The target was a bacterial type II toxin-antitoxin system HicB family antitoxin.

Target sequence: MLTYKAMYKYFDDGIHAEVLDFPGVISCGANLDEARKMLASALVDMAETNLLHGEPLPIPDPNITDSEADLEELIII

Starting antibody Fv, with VH and VL each numbered sequentially: VH: EVQLVQSGAEVKKPGSSVKVSCKASGGSFRDYSISWVRQAPGQGLEWMGGIFPIIGMTNYAQKFQGRVTITADESTSTAYMELSSLRSEDTAVYYCARGRFSEPFYLESWGQGTLVTVSS VL: NFMLTQPHSVSESPGKTVTISCTRSSGSIGNLFVYWYQQRPGSAPTTVIYRDKYRPSGVPDRFSGSIDSSSNSASLTISGLKTEDEADYYCQSAERWTLEIVFGGGTKLTVL

Computed backbone of the complex, before any changes:
Amino acid sequence: MLTYKAMYKYFDDGIHAEVLDFPGVISCGANLDEARKMLASALVDMAETNLLHGEPLPIPDPNITDSEADLEELIII
Amino acid sequence: EVQLVQSGAEVKKPGSSVKVSCKASGGSFRDYSISWVRQAPGQGLEWMGGIFPIIGMTNYAQKFQGRVTITADESTSTAYMELSSLRSEDTAVYYCARGRFSEPFYLESWGQGTLVTVSS
Amino acid sequence: NFMLTQPHSVSESPGKTVTISCTRSSGSIGNLFVYWYQQRPGSAPTTVIYRDKYRPSGVPDRFSGSIDSSSNSASLTISGLKTEDEADYYCQSAERWTLEIVFGGGTKLTVL
Repeated sequence: MLTYKAMYKYFDDGIHAEVLDFPGVISCGANLDEARKMLASALVDMAETNLLHGEPLPIPDPNITDSEADLEELIII
Repeated sequence: EVQLVQSGAEVKKPGSSVKVSCKASGGSFRDYSISWVRQAPGQGLEWMGGIFPIIGMTNYAQKFQGRVTITADESTSTAYMELSSLRSEDTAVYYCARGRFSEPFYLESWGQGTLVTVSS
Repeated sequence: NFMLTQPHSVSESPGKTVTISCTRSSGSIGNLFVYWYQQRPGSAPTTVIYRDKYRPSGVPDRFSGSIDSSSNSASLTISGLKTEDEADYYCQSAERWTLEIVFGGGTKLTVL
């Protein structure tokens, strides 16, 4: 079980979502619940691709943060 | 395997509009992102905008803001791109391309292209 | 937005190796993936590299992709060049916040 850091930034017409310590895991949603679900799906897909190619998963960075984020929270794979 | 089939070539006059369709088959349309990319004769690829059909979120390149409208009909698995106020420099091949919702920037499958010719 | 700059053309002999560069003008190249597309005349583009370095099924292993953070660039390398590799090649990335897709200007590869 690995724990990464999700970030969310709110815009007028949706929510941007990223996993800060897993580069390339980006998604969005019309609301926070949807953005969370879509980000979790993108995280699994990216992790499975790494493993398929024999690549290690990024090492989690529990201190990672982004000042642009409106919300940061843990996301578990 | 996902296949994207676009509507046929069109000849348009300056000042008119064009609407190109892109029908997806295979896979689950709700999981797609659909982008529209054009290519003028002898020129490079130019992203115009995209849509996430399941949630209806659209995103347009700044250059086309105000002239392009992208829509999707989940019931028919079809995306549409409408470009208004056509000019001769809008003559191009217009492609639709599919990404996944989980990897929206990867244009994994491409339509065959639709030639739009704008001439008086 | 940022730009992705590619050489306009490159040429090399069959059997040799060519590298096509793709330099990002602002923002880190490493923050978002780079994708590479091949386009032959009269055809839609097809993917040769996704997520910086992976090949889709059916793409020969002589195609490889890499990222160089120090020059803020991506590269497509084609070894063992064949005449069938003669095509236009585009790199592609995205803008983080706007989610806009950006293509490089394209590179015409000639195999002499």

All structures and outcomes here were computed predictions, and none was checked by experiment.

## Step 1: VL position 32

The outcome of VL p.Leu32Phe was a predicted loss of binding. The leucine in CDR-L1 had rested against target Ile26, whereas the phenylalanine found no stable partner. Losing that small hydrophobic contact may explain the drop, and the starting design remained the running best.

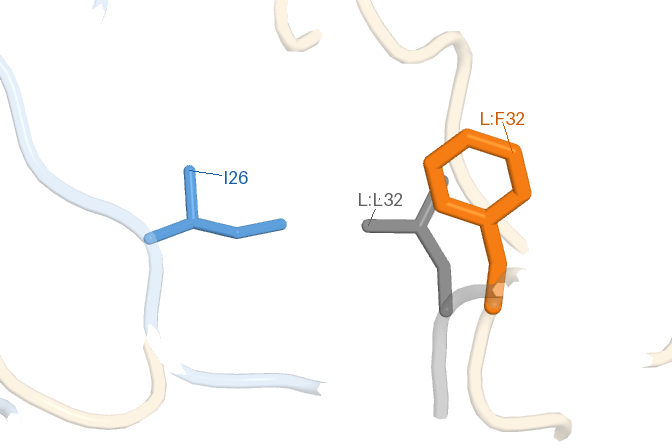
VL p.Leu32Phe beside target Ile26, with the old side chain in gray, the new one in orange and the target in blue. The close-ups each come from a single predicted structure, whose polar contacts are dashed; the description keeps to bonds found in a majority of the models.

## Step 2: VL position 96

The VL p.Arg96Asn variant showed greatly reduced predicted binding. In CDR-L3, the arginine had lain against target Glu18 and formed salt bridges with it and target Asp66. Asparagine is short and neutral, so it probably could not serve this acidic patch, and the variant had no reliable docked position.

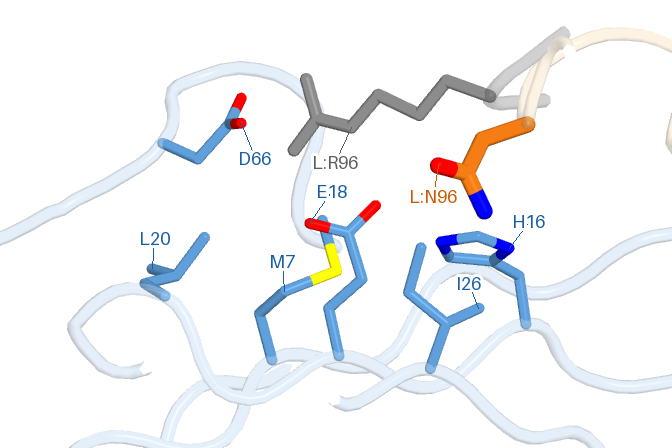
VL p.Arg96Asn, laid onto the earlier pose, near target Glu18 and Asp66.

## Step 3: VL position 96

Judged against the running best, the modelled hold of VL p.Arg96Glu was far looser. The replacement put a negative charge where arginine had paired with target Glu18 and Asp66. Repulsion plausibly compounded the lost salt bridges, though the complex was too uncertain to show it.

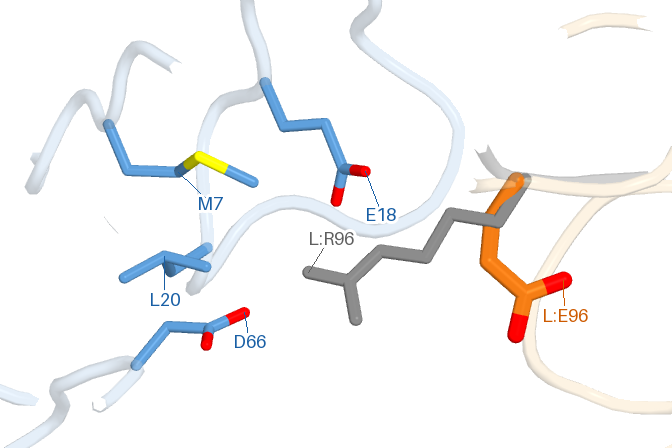
VL p.Arg96Glu with target Met7, Glu18, Leu20 and Asp66.

## Step 4: VL position 33

VL p.Phe33Ile led to a loss of computed binding. The CDR-L1 phenylalanine had spanned target Gly24 and Met46. Isoleucine kept only the glycine contact, and neighbouring VL Leu32 came away from target Ile26, suggesting that the shorter, branched side chain could not cover the same surface.

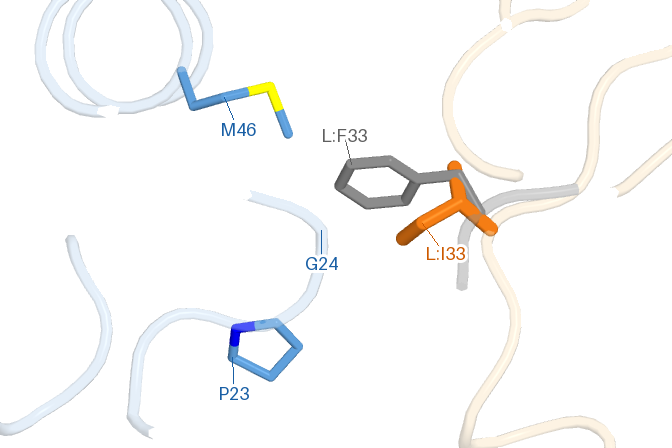
VL p.Phe33Ile with target Pro23, Gly24 and Met46.

## Step 5: VH position 55 and VL position 96

The VH p.Ile55Thr/VL p.Arg96Gly variant showed much weaker predicted binding. The CDR-H2 isoleucine had leaned on target Glu34, and the arginine had bridged target Glu18 and Asp66. No dependable complex emerged. Given the earlier steps, removing the arginine may have been enough, leaving the threonine's effect unknown.

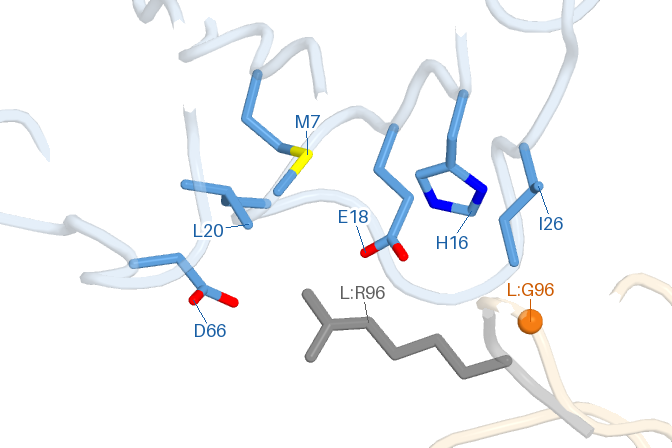
VL p.Arg96Gly, laid onto the earlier pose, near target Glu18 and Asp66.

## Step 6: VH position 101

Compared with the running best, VH p.Phe101His was predicted to hold the target more firmly. In CDR-H3, histidine preserved the phenylalanine's packing against target Met38 and added a hydrogen bond to target Ser41. A ring with polar nitrogens seemed to suit this partly polar helix face, and the variant became the running best.

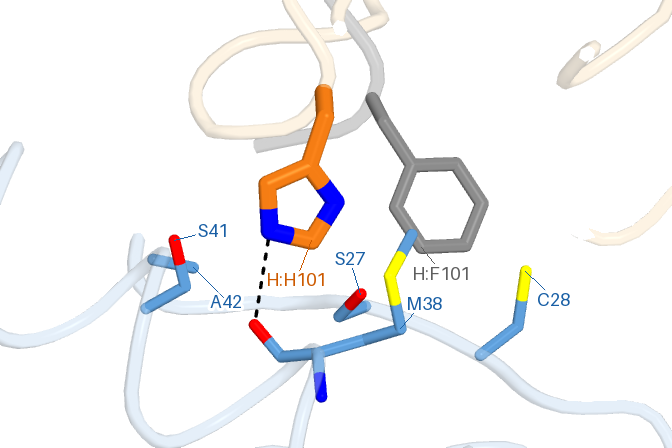
VH p.Phe101His with target Met38, Ser41 and Ala42.

## Step 7: VL positions 51 and 94

The outcome of VL p.Arg51His/p.Ala94Leu was a predicted gain in binding. In the running best, the CDR-L2 arginine had touched target Met46 and Thr49, and histidine kept only the methionine contact. Position 94 in CDR-L3 had no consistent target contact with either side chain.

Elsewhere, VH Met57 reached target Ala30 and VH Glu103 met target Met46. The interface may have settled differently, but neither replacement could be credited alone. Both were carried forward.

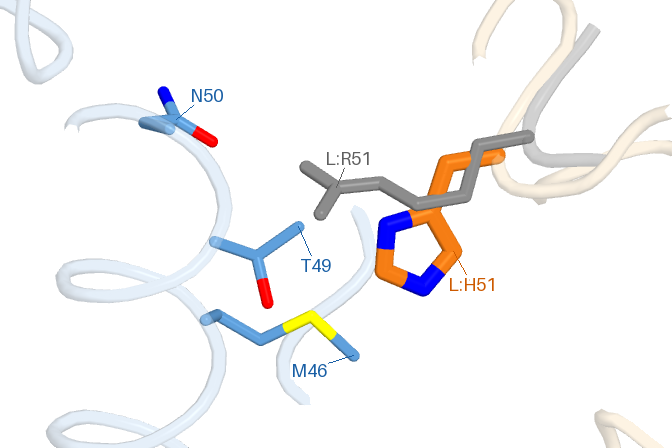
VL p.Arg51His with target Met46, Thr49 and Asn50.

## Step 8: VH position 55 and VL position 97

The VH p.Ile55Tyr/VL p.Trp97His variant showed sharply reduced computed binding. The isoleucine had contacted target Glu34, while the CDR-L3 tryptophan had covered target Met7, Lys9, Phe11, His16 and Glu68. The variant could not be placed with confidence. Histidine was plausibly too small for that broad patch, formed mostly by strands, although the bulky tyrosine may also have interfered.

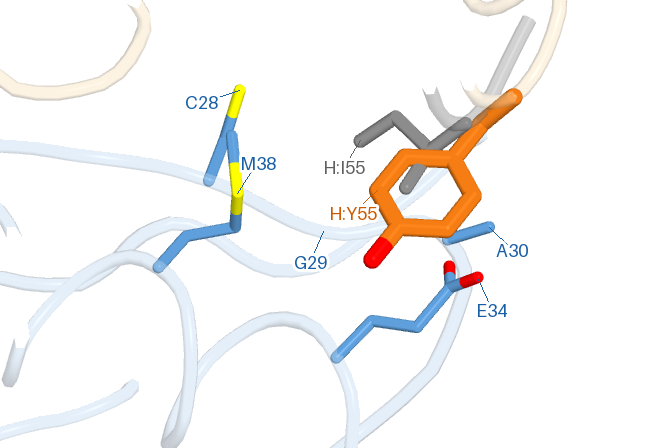
VH p.Ile55Tyr, laid onto the earlier pose, near target Glu34 and Met38.

## Step 9: VL positions 33 and 53

Against the running best, the expected hold of VL p.Phe33Met/p.Lys53Gln was much looser. Where phenylalanine had pressed on target Gly24 and Met46, methionine only grazed target Gly24 and Ile26. In CDR-L2, glutamine gave up the lysine's salt bridge to target Glu55.

VH Glu103 also left target Met46, and VL Tyr50 lost its hydrogen bond to target His53. A new contact between VH Ser102 and target Ser41 apparently could not offset these losses.

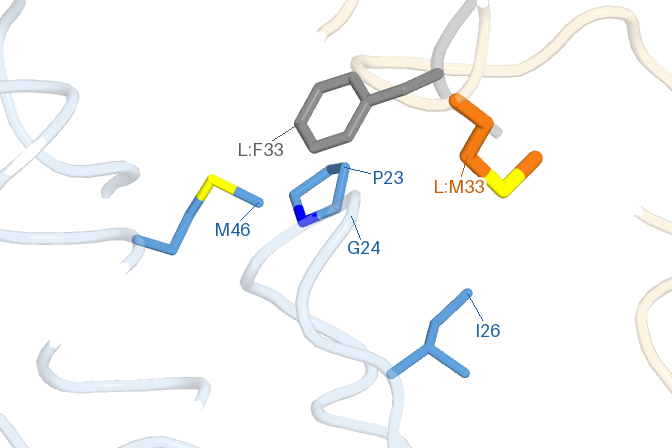
VL p.Phe33Met with target Pro23, Gly24, Ile26 and Met46.

## Step 10: VL positions 50 and 96

VL p.Tyr50Ser/p.Arg96Tyr resulted in a large predicted loss of binding. The framework tyrosine had sat against target Thr49 and hydrogen-bonded to target His53, while the arginine had paired with target Glu18 and Asp66. No trustworthy pose remained. The missing positive charge was again a likely cause, with the serine's share unresolved.

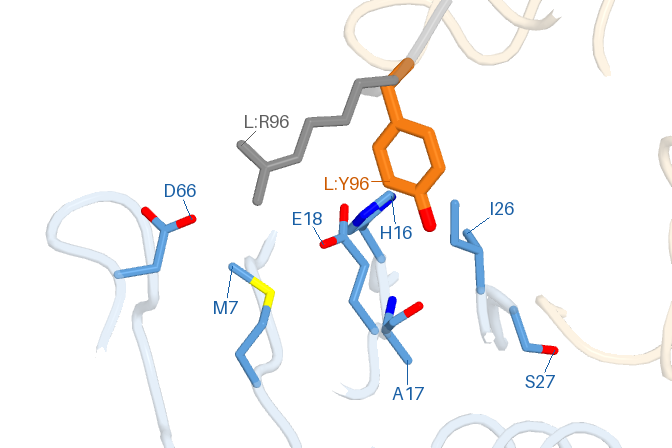
VL p.Arg96Tyr, laid onto the earlier pose, near target His16, Glu18 and Asp66.

## Step 11: VL positions 55 and 99

The VL p.Arg55Tyr/p.Leu99Tyr variant showed far weaker modelled binding. Position 55 in CDR-L2 only brushed target His53 before and after. In CDR-L3, tyrosine retained the leucine's contacts with target Ile26 and Cys28, packed against target His16, and hydrogen-bonded to that histidine and the backbone of target Ser27.

VH Ile55 gained target Cys28 and Gly29, while VH Met57 lost target Ala30. These mostly added contacts did not explain the result.

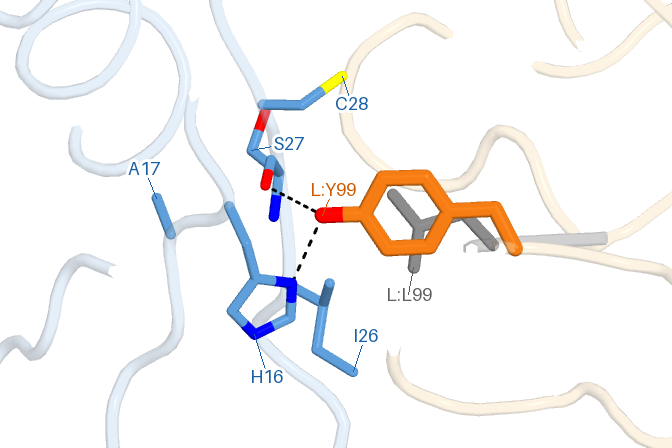
VL p.Leu99Tyr with target His16, Ile26, Ser27 and Cys28.

## Step 12: VL position 32

The predicted hold of VL p.Leu32Tyr was neither clearly firmer nor looser than that of the running best. By now the leucine only skimmed target Ile26, and tyrosine made fuller contact with it. The extra packing seemed to be worth little, and leucine stayed.

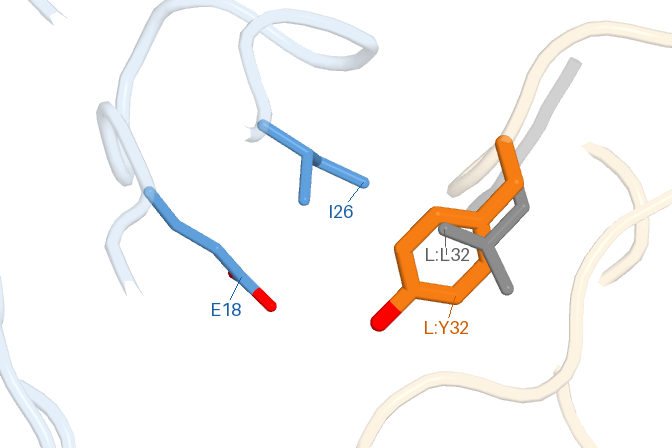
VL p.Leu32Tyr with target Glu18 and Ile26.

## Step 13: VH position 102

The outcome of VH p.Ser102Thr was a gain in computed binding. In CDR-H3, threonine kept the serine's packing against target Ala42 and Asp45 and its hydrogen bond to the aspartate, while also reaching target Ser41.

VH Arg100 gained a salt bridge to target Asp45, although VH Glu103 brought a like charge near that residue and VH His101 lost its hydrogen bond to target Ser41. The added methyl group probably improved the loop's fit against the helix. This variant became the running best.

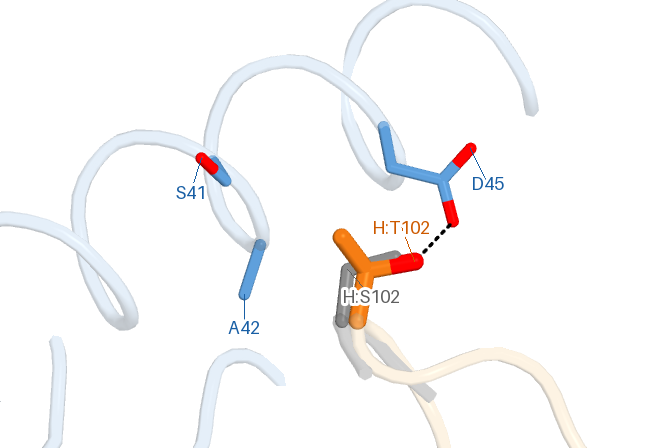
VH p.Ser102Thr with target Ser41, Ala42 and Asp45.

## Step 14: VL position 54

The VL p.Tyr54Pro variant showed a steep fall in predicted binding. The CDR-L2 tyrosine had stretched across target Thr49, His53 and Glu55, but proline reached only the histidine. VL Lys53 also lost its salt bridge to target Glu55, so proline may have distorted the loop as well as removing aromatic surface.

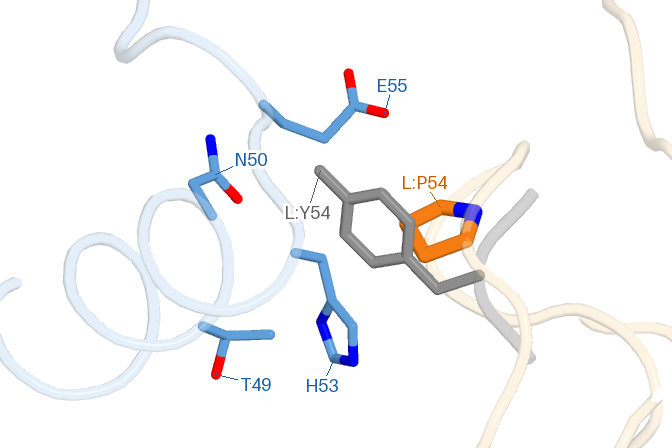
VL p.Tyr54Pro with target Thr49, Asn50, His53 and Glu55.

## Step 15: VL positions 51 and 53

Judged against the running best, the computed hold of VL p.His51Arg/p.Lys53Tyr was far looser. Arginine kept the contacts that histidine now made with target Met46 and Thr49, adding a hydrogen bond to the threonine and a salt bridge to target Asp45. Tyrosine, however, lost the lysine's bridge to target Glu55 and found no lasting contact. That loss may have dominated, but the pair did not separate the effects.

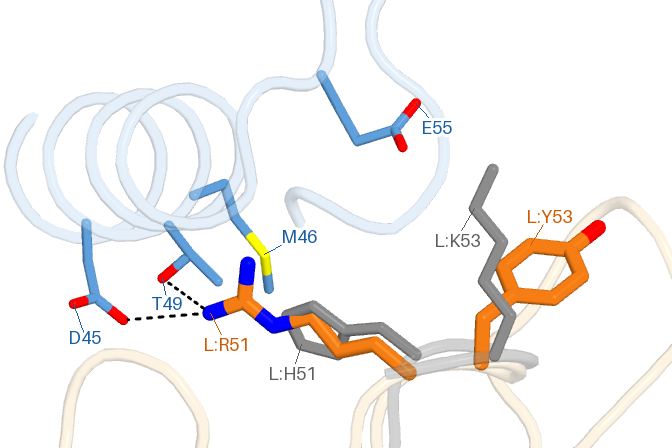
VL p.His51Arg/p.Lys53Tyr with target Asp45, Met46, Thr49 and Glu55.

## Step 16: VL position 96

VL p.Arg96Phe produced a large loss of predicted binding. Phenylalanine offered bulk but no charge to replace the salt bridges to target Glu18 and Asp66, and the variant had no convincing pose. As with the other replacements here, the likeliest explanation was the absence of a long, positive side chain.

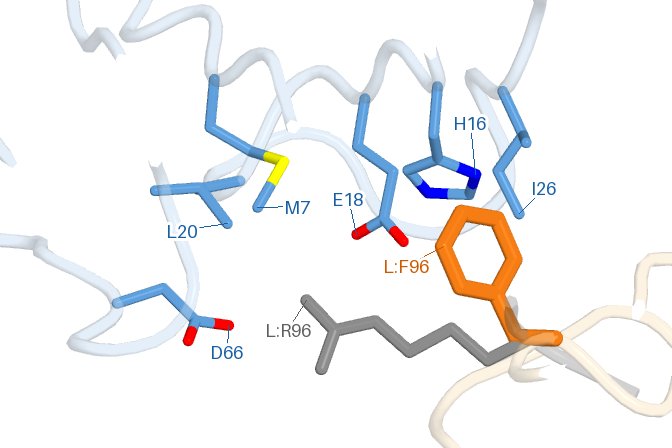
VL p.Arg96Phe, laid onto the earlier pose, near target Glu18 and Asp66.

## Step 17: VL position 31

The VL p.Asn31Lys variant showed essentially unchanged predicted binding. Both side chains in CDR-L1 made only glancing contact with target Pro23 and Gly24, and lysine also brushed target Asp66 without forming a salt bridge. VL Leu99 picked up target Ile26 to no evident benefit, and the replacement was not kept.

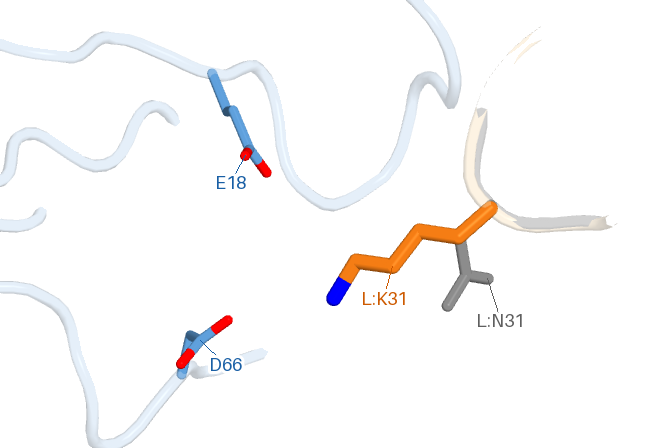
VL p.Asn31Lys with target Glu18 and Asp66.

## The final design and what the target favored

The best design came from step 13 and combined VH p.Phe101His/p.Ser102Thr with VL p.Arg51His/p.Ala94Leu. Its predicted binding was far better than that of the start, and its interface was modelled with confidence.

Final sequence: VH: EVQLVQSGAEVKKPGSSVKVSCKASGGSFRDYSISWVRQAPGQGLEWMGGIFPIIGMTNYAQKFQGRVTITADESTSTAYMELSSLRSEDTAVYYCARGRHTEPFYLESWGQGTLVTVSS VL: NFMLTQPHSVSESPGKTVTISCTRSSGSIGNLFVYWYQQRPGSAPTTVIYHDKYRPSGVPDRFSGSIDSSSNSASLTISGLKTEDEADYYCQSLERWTLEIVFGGGTKLTVL

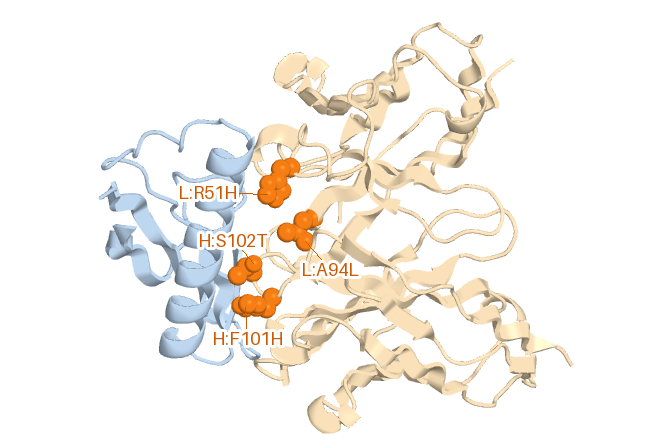
The final complex, with the target in pale blue, the binder in pale orange and side chains that differ from the start as orange spheres.

The predictions favored positive charges facing the target's acidic residues. The clearest case was VL Arg96 against target Glu18 and Asp66. VL Lys53 against target Glu55 also appeared valuable, though it was only replaced in pairs, and VH Arg100 paired with target Asp45 in the final model.

They also favored broad aromatic side chains: VL Phe33 over target Gly24 and Met46, VL Tyr54 over target Thr49, His53 and Glu55, and probably VL Trp97 across the target's strands. Along the target helix from Met38 to Thr49, the preference was for modest polar side chains that could still pack, namely VH His101, VH Thr102 and, less certainly, VL His51, which arrived together with VL Leu94.

The predictions argued against removing or reversing the charge at VL position 96, trading those aromatic rings for smaller side chains, or giving up the bridge to target Glu55. Extra contacts alone did not ensure better predicted binding, and the single replacements that helped were conservative ones that kept their existing packing while adding to it.